# Reshaping an antibody interface against a bacteriocin immunity protein

The target, a bacteriocin immunity protein: MVVQLSNTELKQIFNNLIAGELSREDADRWAYKMMQAFDNDSLEFIPSSDESKLWEGVQYLFGIDTMEEPGEYIHTIEEIEEEFNRKWNS

The starting antibody Fv: VH: QVQLQESGAELMKPGASVKLSCKTSGYVPPSISIEWLKQRPGHGLEWVGEILLGRGKAKYNEKFKGRATFTADTSSNMAYMQLSSLTTEDSAIYYCARSGYPPILGNRYWGQGTSVTVSS VL: DIVMTQSPSSLSVSAGEKVTLSCKSSQSAFYEKYDVYLLAWYQQKPGQAPKLLIYGASKRKSGVPDRFTGSGSGTDFTLTISSVQAEDLAVYYCQNDLIPPLTFGAGTKLELK

Predicted complex (target, then binder):
Amino acid sequence: MVVQLSNTELKQIFNNLIAGELSREDADRWAYKMMQAFDNDSLEFIPSSDESKLWEGVQYLFGIDTMEEPGEYIHTIEEIEEEFNRKWNS
Amino acid sequence: QVQLQESGAELMKPGASVKLSCKTSGYVPPSISIEWLKQRPGHGLEWVGEILLGRGKAKYNEKFKGRATFTADTSSNMAYMQLSSLTTEDSAIYYCARSGYPPILGNRYWGQGTSVTVSS
Amino acid sequence: DIVMTQSPSSLSVSAGEKVTLSCKSSQSAFYEKYDVYLLAWYQQKPGQAPKLLIYGASKRKSGVPDRFTGSGSGTDFTLTISSVQAEDLAVYYCQNDLIPPLTFGAGTKLELK
């Protein structure tokens, strides 16, 4: 089964994460599903010309729930929002 | 697509310090680690430790704690390992490797290795 | 530290034969979050860096021939080469990929007769 990834879907994940409506763990698991689909040759990027940008977004979100110390994520919500605006919110 | 380039061979004397470098290409997301590994002739592979490039947090194999120091420069995609108080037992090939943490998707890539020779 | 025990230490076979390499860990490398064993297998040819063959105990890295199969669970893992080729001459390592320090087995040297 082909899994499709678009700019709209990626932006939705980021927006929900930033708003606190999606946990970092759930964002990581979404990214994991995309990476599994990629490994199985079943991931389609829409449009295909955005593949690099979309794939970087998946890679950013994979492991987003990583903690440097107990209770301390590697990035704050503010840092996530800044990176989103720089790379994916256009 | 991901490529790692390690610094060149080092000839060192006992008691000195050496600093090895590892440059990664491509996109570097926040959960990327650079790992360091040691391989002496006739011995297997030893994990020296790792550093998260995004925040600079390092974990060390206890065998190397206090002698190995990892640093990173995220603006240049560089990681460094400094090894101090060298002995002839530190003569080895040292590899850097890049992995997504945790490495559940086979996304580990190895550098070509740096030879360090410590001779009196 | 997790101790990784590989057997045999060396093995000499003819091309086309099936070989099975063993790796036993002193404790489980099971990662509950993703329901996988974080156990890796590497091939190292003379003068080269290790090359990842198998990750997650049983997943073949892209570009690795399908004659290489990883299997196992708990603490007992195997790497099987269904029909050994001349280019498979190497040392094979297993690695604990879960609990730092990320320890390696001592390796199995594969030689062709």

Antibody residues carry HC or LC for the heavy or light chain, and residues without a prefix belong to the target. Numbering runs sequentially along each chain, without an antibody numbering scheme.

The site combined helices bearing Tyr32, Met35, Gln59 and Tyr60 with a loop running from Phe62 to His75. At the start, HC Ile104 and HC Leu105 rested against Tyr32 and Phe62, while the first heavy-chain binding loop, CDR-H1, lay along Glu56, Gln59 and Tyr60. The site was also rich in acids: HC Arg55 formed salt bridges with Glu68 and Glu79, HC Lys57 with Glu69, and LC Lys33 with Asp28 and Asp65.

All structures and binding changes described here were computed, not measured.

## Trial 1: HC Tyr27Ser

Carrying HC Tyr27Ser, the modelled complex appeared far less stable than the starting one. The CDR-H1 tyrosine had leaned against Glu56 and Gln59, whereas the serine variant could not be placed reliably on the target. Serine keeps a hydroxyl but probably lacks the reach and broad surface needed to cover this helix.

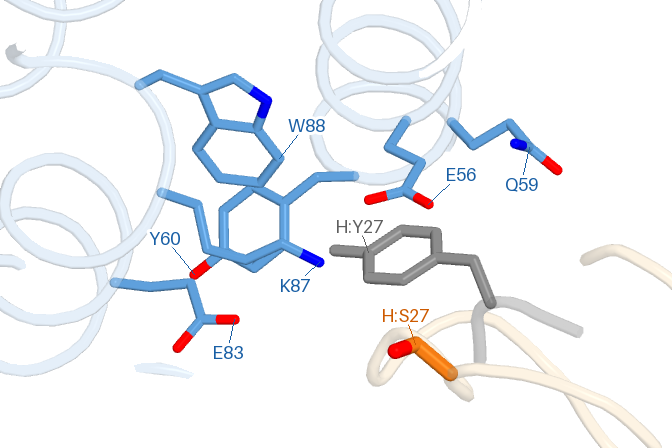
HC Tyr27Ser overlaid on the earlier pose, with the old side chain gray, the new one orange and target residues, including Glu56, Gln59 and Tyr60, blue. Dashes in these pictures mark polar contacts in a single prediction; only those that persist from model to model count as bonds in the text.

## Trial 2: HC Tyr101Arg, HC Ile104Phe, LC Tyr34Pro

With HC Tyr101Arg, HC Ile104Phe and LC Tyr34Pro included, the binder was predicted to fall far short of the running best. HC Tyr101 had only grazed Gly63 and Thr66, but HC Ile104 had covered Tyr32 and Phe62, and LC Tyr34 had touched Tyr32 and hydrogen-bonded to Asp28. No dependable pose emerged. Proline cannot supply that hydrogen bond, although any of the replacements could have done the damage.

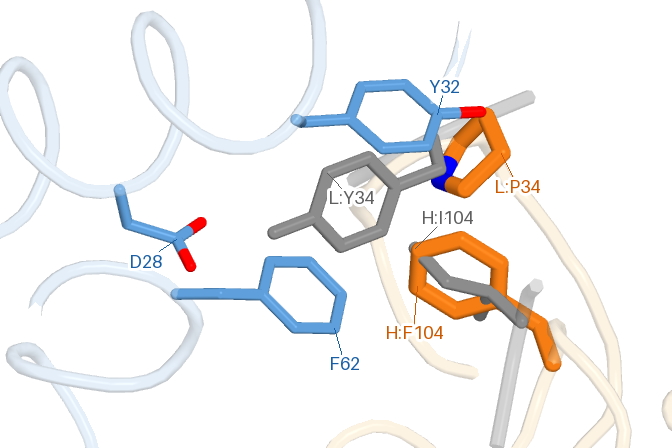
LC Tyr34Pro and HC Ile104Phe beside Asp28, Tyr32 and Phe62.

## Trial 3: HC Ser31Glu

The HC Ser31Glu variant was dropped, with much weaker predicted binding. The CDR-H1 serine had tucked against Gly63 and hydrogen-bonded to the backbone of Phe62; with glutamate, the binding geometry became uncertain. A longer, negative side chain plausibly fits poorly so close to the backbone of an acidic target.

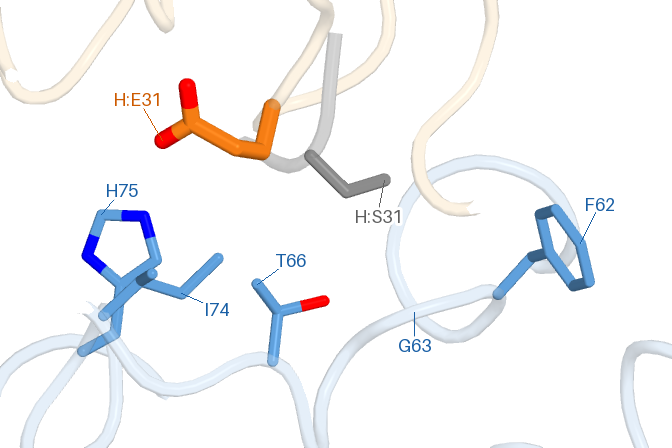
HC Ser31Glu overlaid on the earlier pose near Phe62, Gly63 and Thr66.

## Trial 4: HC Tyr27Glu

HC Tyr27Glu likely disfavored complex formation, according to the prediction. The tyrosine's contacts with Glu56 and Gln59 gave way to no trustworthy arrangement. Losing the ring may explain both this setback and the larger one with serine, though the contacts did not reveal why glutamate cost less. The starting design remained the running best.

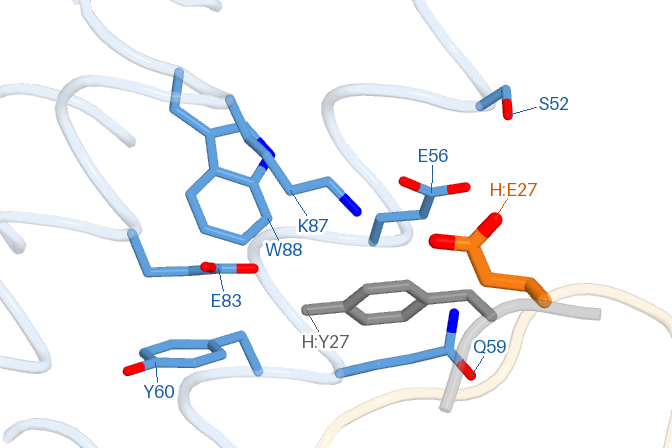
HC Tyr27Glu overlaid on the earlier pose near Glu56, Gln59 and Tyr60.

## Trial 5: HC Gly100Tyr

The HC Gly100Tyr variant, modelled with the target, was seemingly a stronger binder. This CDR-H3 glycine had made no lasting contact, whereas tyrosine reached Phe62 and hydrogen-bonded to the backbone of Gln59. Adding a side chain probably filled unused space beside the target's aromatic ring. This variant became the running best.

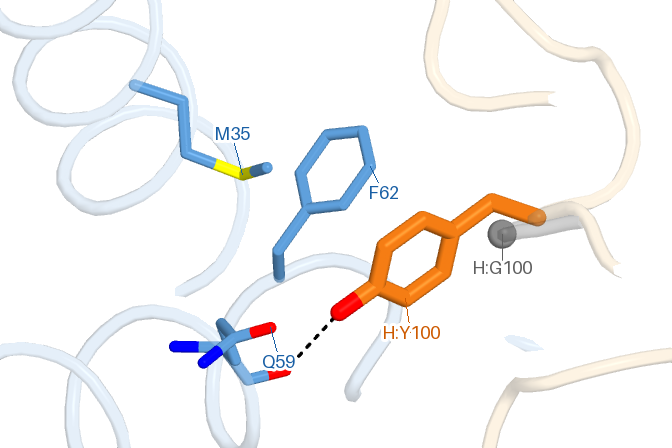
HC Gly100Tyr with Met35, Gln59 and Phe62.

## Trial 6: HC Pro29Ser, HC Pro30Ile, HC Lys57Arg

Carrying HC Pro29Ser, HC Pro30Ile and HC Lys57Arg, the predicted complex appeared much less stable than the running best. HC position 29 switched from Gln59 to Tyr60, while HC position 30 kept His75 but lost Tyr60. HC Arg57 preserved the salt bridge to Glu69. Prolines restrict the backbone, so removing both may have loosened CDR-H1, where HC Ser31 also lost touch with Gly63.

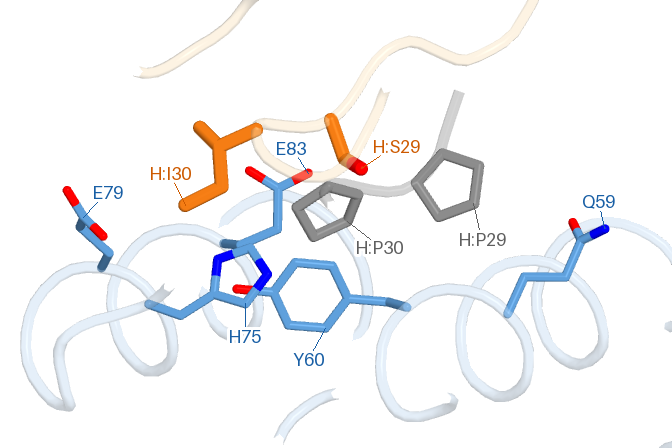
HC Pro30Ile and HC Pro29Ser near Gln59, Tyr60 and His75.

## Trial 7: HC Pro29Asn, HC Leu105Ile, LC Tyr34Leu

With HC Pro29Asn, HC Leu105Ile and LC Tyr34Leu in place, the binder was expected to underperform the running best badly. Previously, HC Pro29 had met Gln59, HC Leu105 had covered Tyr32 and Met35, and LC Tyr34 had engaged Asp28 and Tyr32. The variant's placement was too uncertain to interpret. A looser loop, altered side-chain branching and a missing hydroxyl were all possible causes.

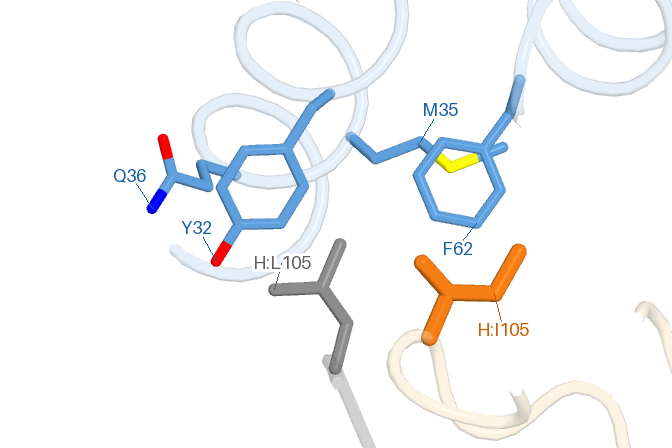
HC Leu105Ile among Tyr32, Met35, Gln36 and Phe62.

## Trial 8: HC Val28Ile, HC Tyr100Asp, HC Ile104Val

The variant combining HC Val28Ile, HC Tyr100Asp and HC Ile104Val was set aside, its computed binding far worse. HC Val28 had made no consistent contact, while the other two residues had both touched Phe62. No convincing pose remained. Burying a charged aspartate beside that ring could be costly, but its effect was not isolated.

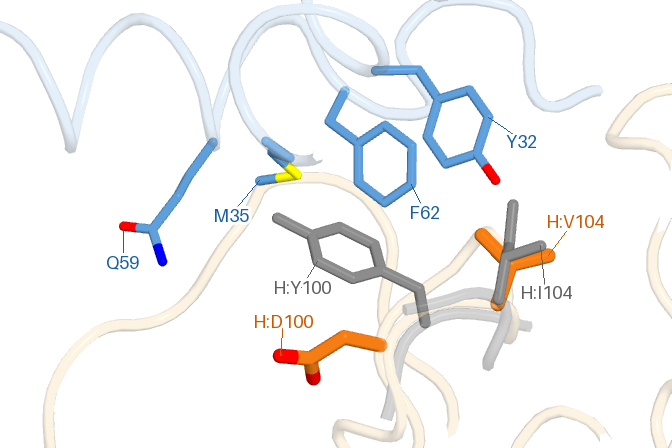
HC Ile104Val and HC Tyr100Asp with Tyr32, Met35, Gln59 and Phe62.

## Trial 9: HC Pro30Lys, HC Ile104Val, LC Lys59Thr

Together, HC Pro30Lys, HC Ile104Val and LC Lys59Thr were predicted to favor complex formation. HC Lys30 retained His75 and gave up Tyr60. The smaller HC Val104 touched both Tyr32 and Phe62, where isoleucine in the running best had met only Phe62. LC position 59 made no persistent contact before or after.

Elsewhere, HC Tyr27 gained Tyr60 and HC Leu52 gained Thr66 and Glu68, while HC Arg55 lost its packing against Ile74. The interface may have settled into a closer fit, though no single replacement could claim the credit. All three were carried forward.

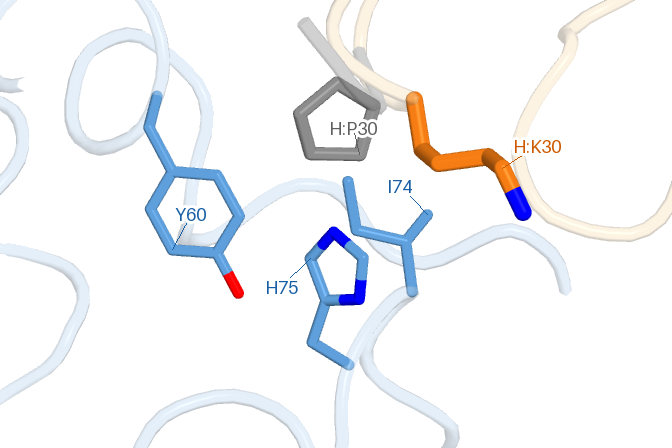
HC Pro30Lys beside Tyr60, Ile74 and His75.

## Trial 10: HC Tyr27Leu, HC Leu52Phe, LC Tyr55Gln

Modelled with the target, the HC Tyr27Leu, HC Leu52Phe and LC Tyr55Gln variant seemed a far weaker binder. HC position 27 lost Glu56, Gln59 and Tyr60, and HC position 52 in CDR-H2 lost Thr66 and Glu68. LC position 55, in the framework, still only brushed Asp39. The HC Ser31 hydrogen bond to Phe62 also disappeared. Hydrophobic character alone was apparently not enough to preserve the heavy-chain contacts in this combination.

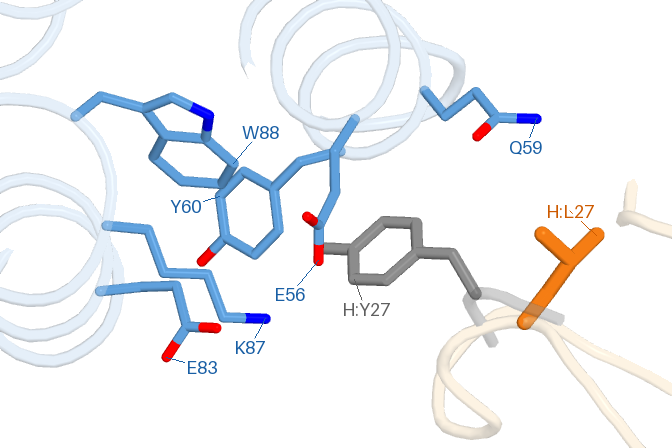
HC Tyr27Leu near Glu56, Gln59 and Tyr60.

## Trial 11: HC Gly56Phe, HC Tyr100Phe, LC Tyr34Leu

Carrying HC Gly56Phe, HC Tyr100Phe and LC Tyr34Leu, the computed complex looked far less stable than the running best. The HC Gly56 backbone had hydrogen-bonded to Glu68, HC Tyr100 had lain against Phe62, and LC Tyr34 had engaged Asp28, Arg29 and Tyr32. The new contacts could not be established. Every variant lacking LC Tyr34 fared very poorly, hinting that its ring and hydroxyl mattered, but each carried other replacements too.

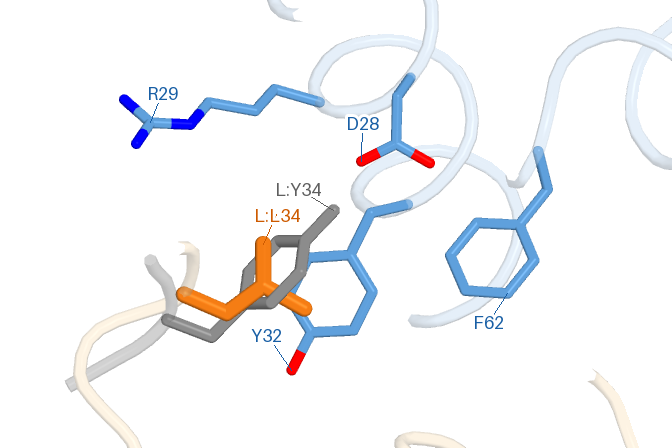
LC Tyr34Leu with Asp28, Arg29, Tyr32 and Phe62.

## Trial 12: HC Tyr27Ser, HC Gly56Asn, HC Val104Leu

With HC Tyr27Ser, HC Gly56Asn and HC Val104Leu included, predicted binding trailed the running best by a wide margin. The antibody shifted, leaving HC Ser27 skimming Arg86, away from the tyrosine's former partners. HC Asn56 lost the backbone hydrogen bond to Glu68, and HC Leu104 kept Phe62 but lost Tyr32. LC Lys33 also came near the like-charged Arg29. Given trial 1, the serine was a likely contributor.

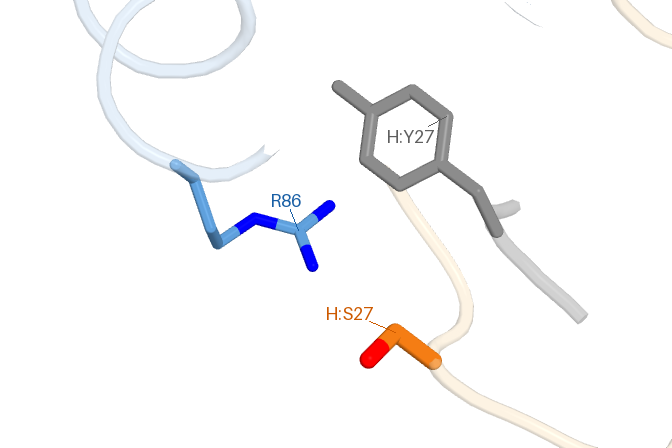
HC Tyr27Ser near Arg86, with the old binder overlaid on the new pose.

## Trial 13: HC Tyr100Asn

The HC Tyr100Asn variant brought no clear gain or loss in predicted binding. Asparagine touched Phe62 as tyrosine had, and LC Tyr55 gained a hydrogen bond to Asp39. An aromatic ring therefore seemed dispensable here, with a smaller, neutral polar side chain serving about as well. The running best kept its tyrosine.

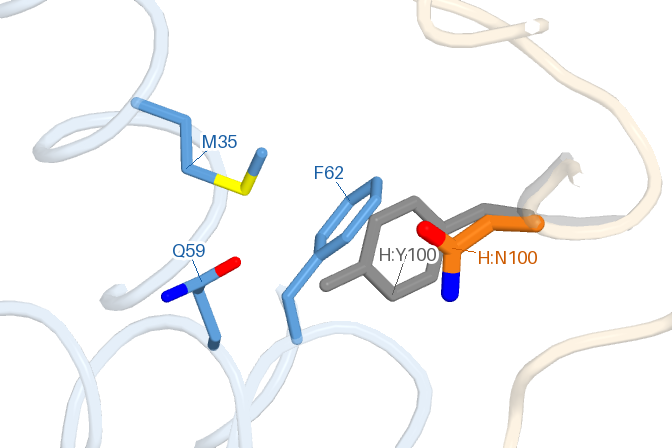
HC Tyr100Asn beside Met35, Gln59 and Phe62.

## Trial 14: HC Lys30Trp, HC Leu52Arg, HC Gly54His

HC Lys30Trp, HC Leu52Arg and HC Gly54His together were predicted to disfavor complex formation. Where lysine had touched only His75, tryptophan also reached Tyr60, Gly63 and Ile74 and hydrogen-bonded to the Tyr60 backbone. However, HC Arg52 lost Thr66 and Glu68 and merely grazed Ile74, while HC position 54 traded faint contacts with Glu68 and Ile74 for one with His75. HC Ser31 lost both Phe62 and Gly63. The added bulk may have displaced more useful interactions than it created.

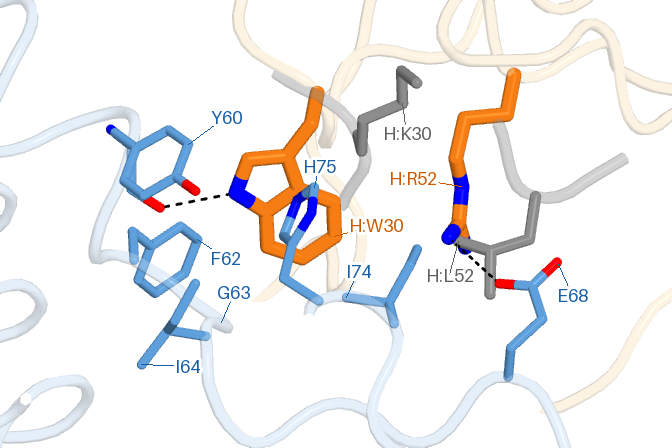
HC Lys30Trp and HC Leu52Arg with Tyr60, Gly63, Glu68, Ile74 and His75.

## Trial 15: LC Lys61Phe

The LC Lys61Phe variant, modelled in complex, was seemingly a stronger binder than the running best. The CDR-L2 lysine had found no stable partner despite the target's acidity, whereas phenylalanine settled against Asp39. HC Tyr100 gained Met35 and a hydrogen bond to Gln59, although other contacts faded, including the HC Gly56 bond to Glu68. The ring probably helped by extending the light chain's contact surface, and it was kept.

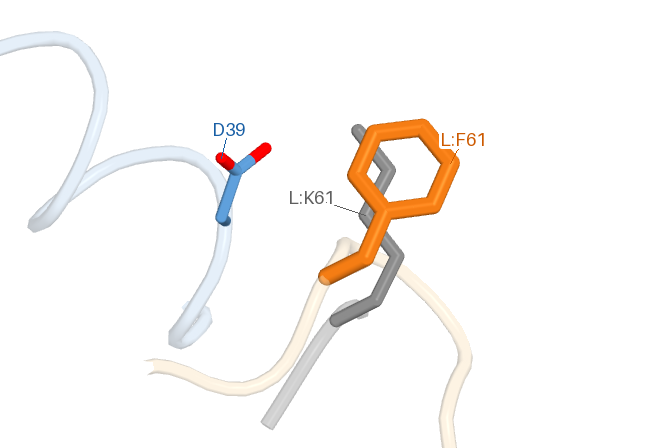
LC Lys61Phe beside Asp39, with the old binder overlaid on the new pose.

## What this target wants from a binder

The best design overall came from trial 15 and combined HC Pro30Lys, HC Gly100Tyr, HC Ile104Val, LC Lys59Thr and LC Lys61Phe. It was predicted to bind far better than the start, with a confidently modelled interface.

The final sequence: VH: QVQLQESGAELMKPGASVKLSCKTSGYVPKSISIEWLKQRPGHGLEWVGEILLGRGKAKYNEKFKGRATFTADTSSNMAYMQLSSLTTEDSAIYYCARSYYPPVLGNRYWGQGTSVTVSS VL: DIVMTQSPSSLSVSAGEKVTLSCKSSQSAFYEKYDVYLLAWYQQKPGQAPKLLIYGASTRFSGVPDRFTGSGSGTDFTLTISSVQAEDLAVYYCQNDLIPPLTFGAGTKLELK

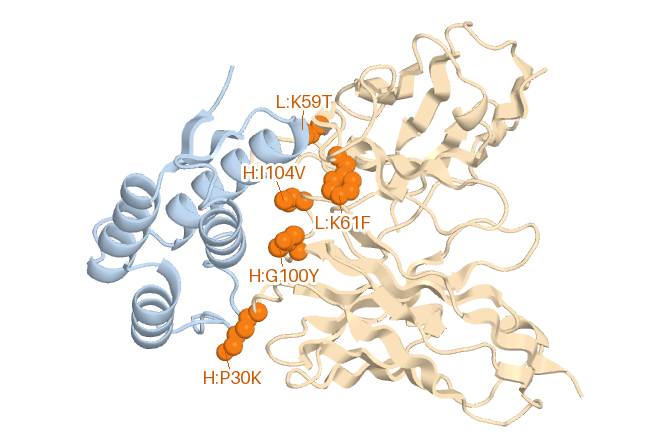
The whole final complex, with the target pale blue, the binder pale orange and side chains that differ from the start shown as orange spheres.

The predictions favored a hydrophobic center over Tyr32, Met35 and Phe62, supplied by HC Val104 and HC Leu105. Beside them, HC position 100 did best with a neutral polar side chain reaching Phe62, either tyrosine or asparagine. In CDR-H1, single replacements supported tyrosine at HC 27 against Glu56 and Gln59, and the small, hydrogen-bonding serine at HC 31. On the light chain, phenylalanine at LC 61 was preferred to lysine, while the case for LC Tyr34 at Asp28 rested on combined replacements.

Around this center, the best model paired positive side chains with target acids: HC Arg55 with Glu68, HC Lys57 with Glu69, HC Arg108 with Asp39 and LC Lys33 with Asp65. None of these pairs was tested alone.

The predictions argued most directly against removing the ring at HC 27 or placing glutamate at HC 31. More tentatively, they discouraged replacing HC Pro29, HC Gly56 or LC Tyr34, putting aspartate at HC 100, and enlarging HC Leu52.